Notebook on a nanobody against a blue copper domain protein

Target, a blue (type 1) copper domain-containing protein from Pseudomonadota: MKTIKSLLLVLGLSPMLVWAAGSMEGHASPASASKSAAGQPGKPAKVSRTVNVTMSDTMRFAPDSIQVKRGETVRFVVRNVGKVEHEMVIGTAAELKEHAQMMRSMPDAKHPTPNQITLAPGKQGTLVWQFDGPGTVEFACLVPGHFEAGMVGKVAVK
Starting binder, a nanobody: QVQLVETGGGLVQAGGSLRLSCAASGNTSRISIMGWYRQAPGKQRELVAAIASAGMIAYADSVQGRFTISRDNAKNAVYLQMNSLTPEDTAVYFCNAKEFDEENDDEYTDYWGQGTQVTVSS

Type 1 copper proteins typically carry electrons. Every structure and every outcome below was computed; nothing was measured. Residues are numbered sequentially along each chain as shown, not by an antibody scheme.

The modelled site on the target was a helical stretch around A94 to S105 and the loop after it, through P112. It offered acids (E95, E98), bases (R104, K110), polar groups (Q101, S105) and the greasy side chains of M102 and M106. In the starting binder, CDR1 placed S32 in a hydrogen bond with target Q101 and I33 against Q101, M102 and M106. In CDR2, A50 lay on M106, S53 and the backbone of A54 hydrogen-bonded to E98, and M56 covered H99 and M102. In CDR3, F100 rested on Q101, K98 and Y108 on S105, and D105 and D106 formed salt bridges with R104. From the framework, L47 met M106 and D61 paired with K110.

The first mutant carried Y111Q, near the end of CDR3. Predicted binding affinity following Y111Q turned out lower, so the starting design was kept. Y111 had made no steady contact with the target, and the model did not settle on a binding pose for the glutamine version. The contacts therefore don't explain the loss; the large aromatic ring may have helped support the binder's own loop.

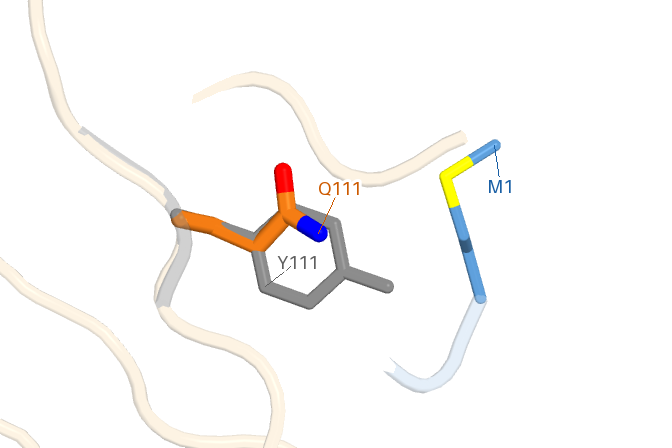
Close-up of binder mutation Y111Q laid onto the earlier design's pose, with the old side chain gray, the new one orange and target residue M1 blue. Each close-up shows one of several predicted models, with close polar atoms joined by dashes; the text goes by what most predictions agree on, which may be fewer bonds.

The next mutant combined S32T in CDR1, M56F in CDR2, and K98M and D105E in CDR3. Taken together, these mutations appeared neutral for predicted binding, and they were not carried forward. T32 leaned on target E98 instead of hydrogen-bonding to Q101. F56 covered E95 and H99 but left M102, while M98 made only slight contact with S105 and M106. E105 kept the salt bridge with R104 and added one with K97, as its negative charge would allow. Contacts gained by A58 and Y59 and lost by I33, A52 and Y108 may have roughly cancelled out.

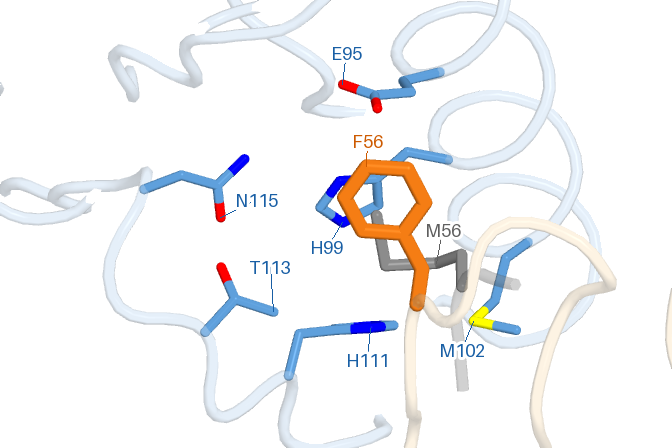
Close-up of binder mutation M56F, with target residues E95, H99, M102, H111, T113 and N115 drawn.

Another mutant joined S32T in CDR1 to A54S, M56V and I57E in CDR2. As for this combination, the binder ended up binding better by prediction, and it became the best design so far. S54 kept the backbone hydrogen bond to target E98 and added one from its side chain, while also touching E95. V56 still covered H99 and M102 and now reached E95. I57 had only grazed its neighbours; at E57 the backbone hydrogen-bonded to H111. T32 had little contact with E98 and Q101. The small hydroxyl of S54 probably suited the acidic E98, though nothing here separates its share from the others'.

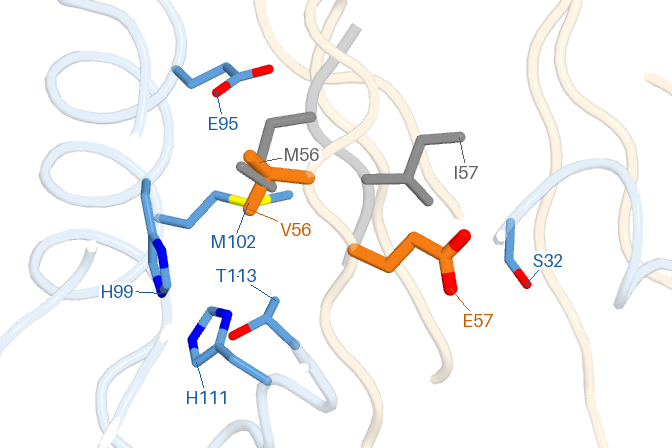
Close-up of binder mutations M56V and I57E, with target residues S32, E95, H99, M102, H111 and T113 drawn.

Y59R, at the end of CDR2, was then tried alone. The Y59R binder was likely on par with the best design so far, which stayed in place. The backbone pairing between position 59 and target K110 survived the change, but the ring's packing against P112 was gone. The pose shifted, I33 reached M106, A58 reached H111, and D61 formed a salt bridge with K110. Those gains may have made up for the lost ring.

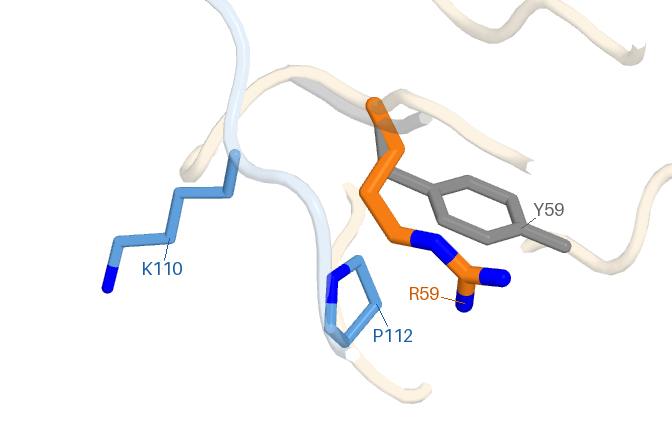
Close-up of binder mutation Y59R, with the old binder laid onto the new pose and target residues K110 and P112 drawn.

The following mutant paired S53R in CDR2 with D105P in CDR3. Incorporating S53R and D105P was predicted to boost affinity, and both were carried forward. On paper they gave contacts away: S53 had hydrogen-bonded to target E98, which R53 only brushed, and D105 had held Q101 and R104, while P105 came only lightly near E148. The listed contacts don't account for the gain. Arginine's positive charge near acidic E98 may have helped, but the two mutations were not separated.

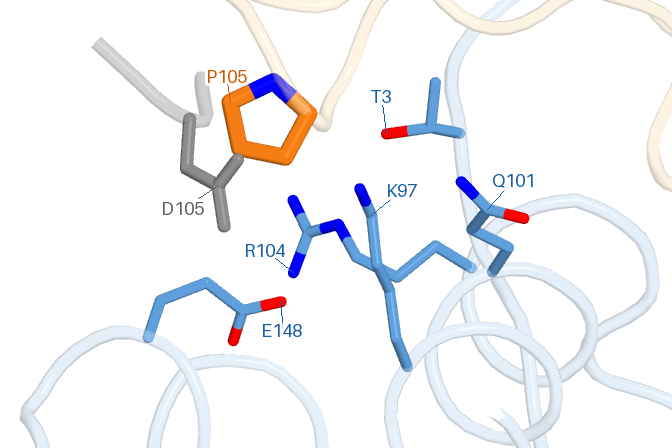
Close-up of binder mutation D105P, with target residues T3, K97, Q101, R104 and E148 drawn.

D110N, late in CDR3, was tested by itself. Predicted binding affinity following D110N turned out essentially unchanged, and D110 was retained. Neither the aspartate nor the asparagine made a steady contact with the target, which fits the result: removing a negative charge there seemed to matter little.

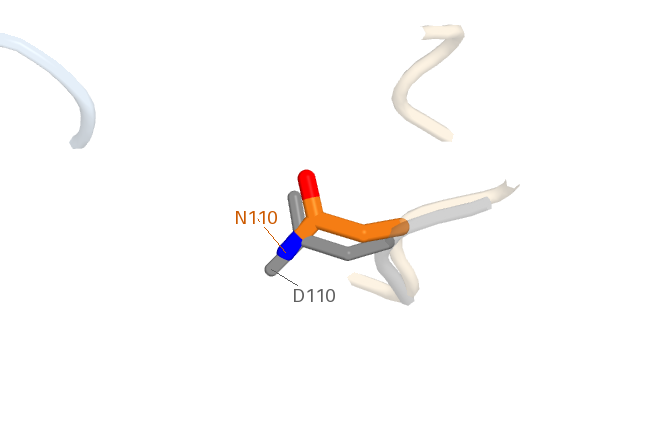
Close-up of binder mutation D110N, where no target residue is close enough to be drawn.

Next came S54R and Y59V, both in CDR2. Taken together, they appeared to disfavor binding in the prediction, and the best design so far was unchanged. R54 gained a salt bridge with target E98, kept the backbone hydrogen bond there and spread over A94 and E95. V59 kept its backbone pairing with K110 but lost P112. Elsewhere, T32 lost its hydrogen bond to Q101, V56 lost E95, and D106 came close to the like-charged E148. The long arginine may have pushed the binder out of a good fit, so that the new salt bridge did not pay for itself.

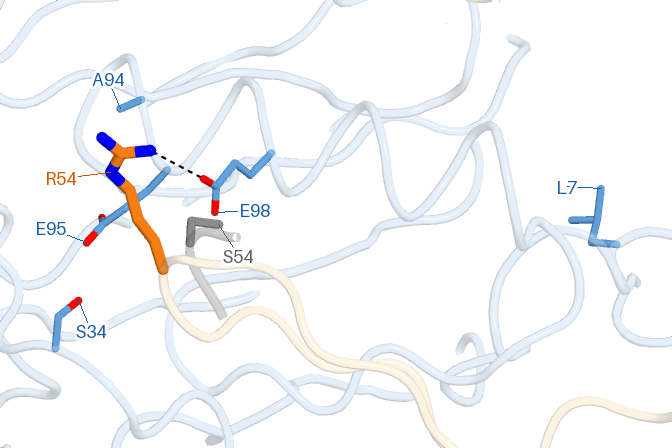
Close-up of binder mutation S54R, with target residues L7, S34, A94, E95 and E98 drawn.

A broader mutant carried G55Y and V56R in CDR2 with P105T and D106Q in CDR3. As for this set, the binder ended up binding far worse by prediction, and none of it was kept. Y55 found target A31, R56 hydrogen-bonded to H99 and T105 touched K97. Against that, R56 no longer reached E95, S54 also left E95, and E57 lost its hydrogen bond to H111. Q106 still lay against R104 but, being uncharged, could not keep the salt bridge D106 had made. That loss is a likely contributor, not a proven cause.

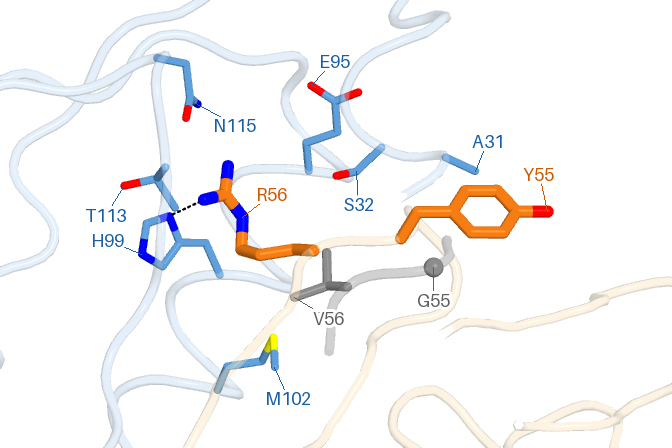
Close-up of binder mutations V56R and G55Y, with target residues A31, S32, E95, H99, M102, T113 and N115 drawn.

A50V, R53Y and V56W in CDR2 were then combined with F100N in CDR3. This binder was likely a far poorer one than the best design so far, which stood. No dependable pose was predicted, so its new contacts can't be read. Before the change, A50 had sat on target M106, V56 on E95, H99 and M102, and F100 on Q101 and S105, with R53 just brushing E98. Small, polar asparagine could hardly replace the broad surface of F100, which may be part of the reason.

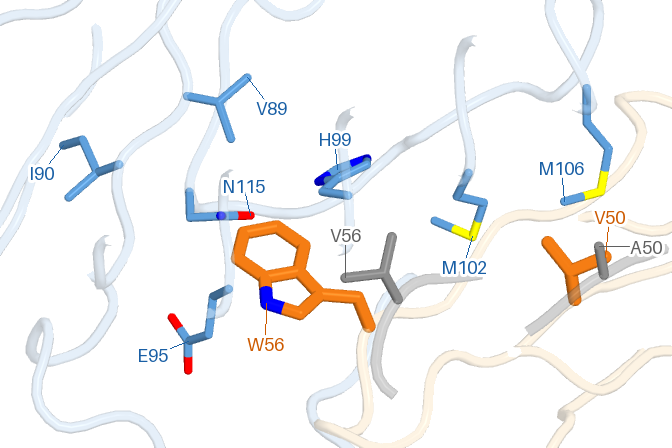
Close-up of binder mutations V56W and A50V, with target residues V89, I90, E95, H99, M102, M106 and N115 drawn.

The next mutant held T32S in CDR1, S54E and V56F in CDR2, and P105D in CDR3. Incorporating these mutations was predicted to reduce affinity greatly, and they were dropped. S32 kept the hydrogen bond to target Q101, and D105 regained contact with Q101. F56 moved off E95 towards H111 and T113 while still covering H99 and M102. E54 kept its backbone hydrogen bond to E98 but set a negative charge beside both E95 and E98. That repulsion probably hurt, although the other mutations may have contributed.

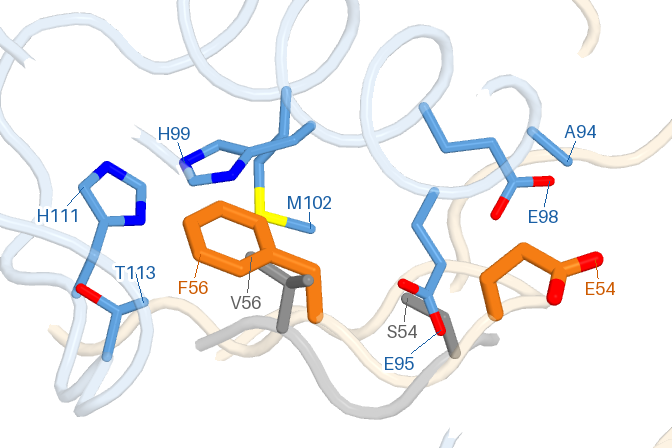
Close-up of binder mutations S54E and V56F, with target residues A94, E95, E98, H99, M102, H111 and T113 drawn.

I33Y in CDR1 was joined by A50Y and S54V in CDR2 and D106E in CDR3. Predicted binding affinity following this combination turned out much lower, and the best design so far held. The model gave no reliable placement for the mutant. I33 had covered target Q101 and M102, A50 had met M106, S54 had hydrogen-bonded to E98, and D106 had paired with R104. Two bulky tyrosines in place of smaller residues may have crowded the surface around the methionines; D106E, at least, kept the negative charge.

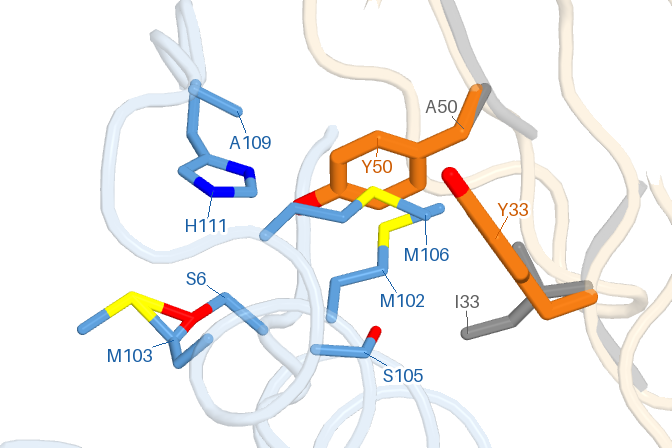
Close-up of binder mutations I33Y and A50Y laid onto the earlier design's pose, with target residues S6, M102, M103, S105, M106, A109 and H111 drawn.

Another mutant took T32K in CDR1, A58P in CDR2, and F100T and Y108N in CDR3. Taken together, these mutations appeared to disfavor binding strongly in the prediction, and they were set aside. Again no trustworthy pose emerged. T32 had hydrogen-bonded to target Q101, A58 had lightly touched the loop near M106 to H111, F100 had covered Q101 and S105, and Y108 had rested on S105. Losing two aromatic rings at once probably cost much of the packing in CDR3, but the shares can't be divided.

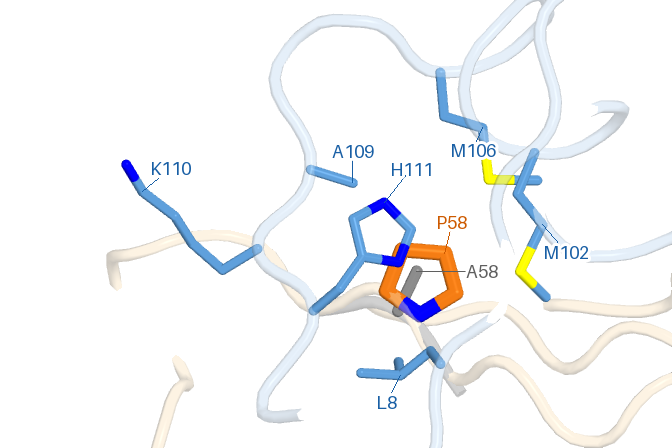
Close-up of binder mutation A58P laid onto the earlier design's pose, with target residues L8, M102, M106, A109, K110 and H111 drawn.

V56F in CDR2 was then made alone. As for V56F, the binder ended up binding worse by prediction, and V56 was kept. The phenylalanine still covered target H99 and M102 and added H111 and T113, but it gave up E95, and T32 lost its hydrogen bond to Q101 as the pose moved. The larger ring probably fitted less well among the neighbouring contacts than compact valine did.

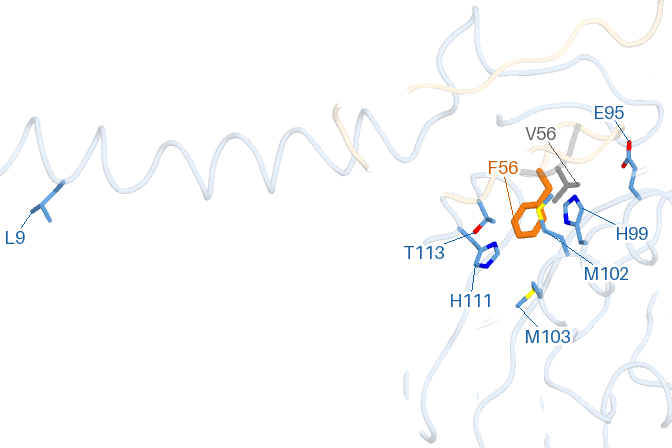
Close-up of binder mutation V56F, with target residues L9, E95, H99, M102, M103, H111 and T113 drawn.

K98Q, early in CDR3, was also a single change. The K98Q binder was likely a better one than the best design so far, and the mutation was carried forward. K98 had lain against target S105 and M106; Q98 instead hydrogen-bonded to S105, while V56 lost its contact with M102. An uncharged, polar side chain probably suited the serine better than a lysine resting on it.

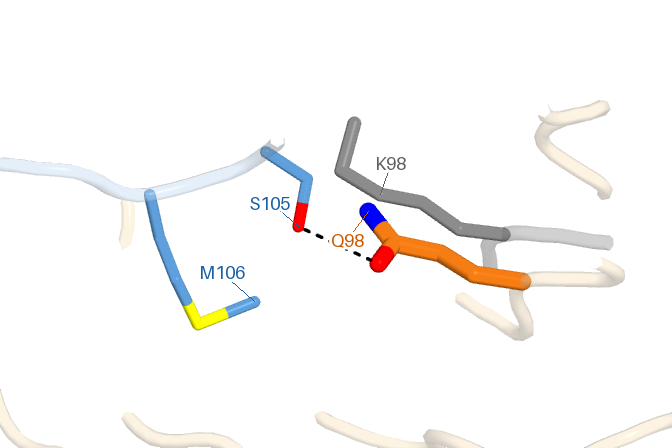
Close-up of binder mutation K98Q, with target residues S105 and M106 drawn.

A58Y in CDR2 and P105E in CDR3 were tried together on that design. The resulting binder was likely far poorer than the best design so far, which was retained. No settled pose was predicted. A58 had packed against target M102, and P105 had sat loosely near R104 and E148. The much larger tyrosine may have been too big for the space alanine occupied, though P105E could also have played a part.

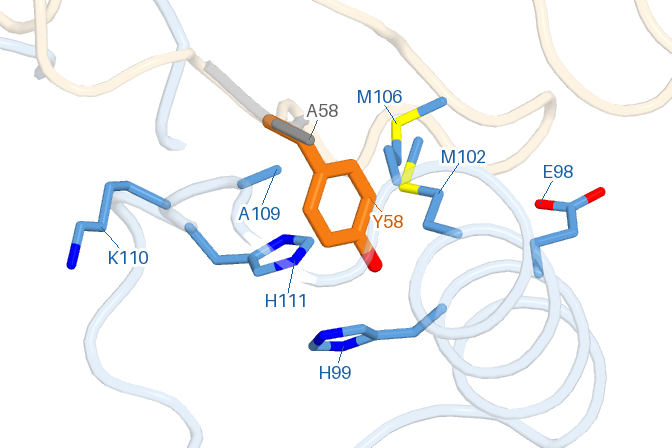
Close-up of binder mutation A58Y laid onto the earlier design's pose, with target residues E98, H99, M102, M106, A109, K110 and H111 drawn.

The best design overall was therefore the starting nanobody with S32T, S53R, A54S, M56V, I57E, K98Q and D105P. It was predicted to bind far better than the start, with a confident modelled interface.

Final binder: QVQLVETGGGLVQAGGSLRLSCAASGNTSRITIMGWYRQAPGKQRELVAAIARSGVEAYADSVQGRFTISRDNAKNAVYLQMNSLTPEDTAVYFCNAQEFDEENPDEYTDYWGQGTQVTVSS

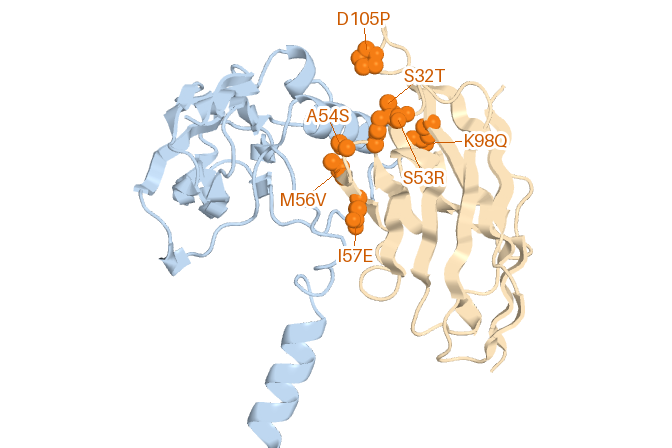
The whole final complex, with the target pale blue, the binder pale orange and the side chains that differ from the start shown as orange spheres.

What the predictions favored for this target was a compact CDR2 between two better-anchored loops. Position 54 did best as serine, hydrogen-bonded to target E98; arginine, glutamate and valine there all came in poorer mutants, and glutamate also brought like charges together. Position 56 favored valine, since phenylalanine alone was worse, and arginine and tryptophan appeared only in much poorer combinations. Positions 50 and 58 seemed to want alanine near M106 and M102, as every larger replacement came in a mutant that fared far worse. I33 is best kept on Q101 and M102, with a small hydroxyl residue at 32 to reach Q101.

In CDR3, glutamine at 98 was the clearest gain, meeting S105. F100 and Y108 are best left aromatic, and D106 left as aspartate opposite R104, though their replacements were never tested alone. Arginine at 53 and proline at 105 arrived together, so their separate worth is open. Y59 tolerated arginine, D110 tolerated asparagine, and Y111 is worth keeping despite making no steady contact. The main things to avoid are added bulk at the small CDR2 positions, negative charge at 54 beside E95 and E98, and the assumption that a new contact will repay a disturbed fit.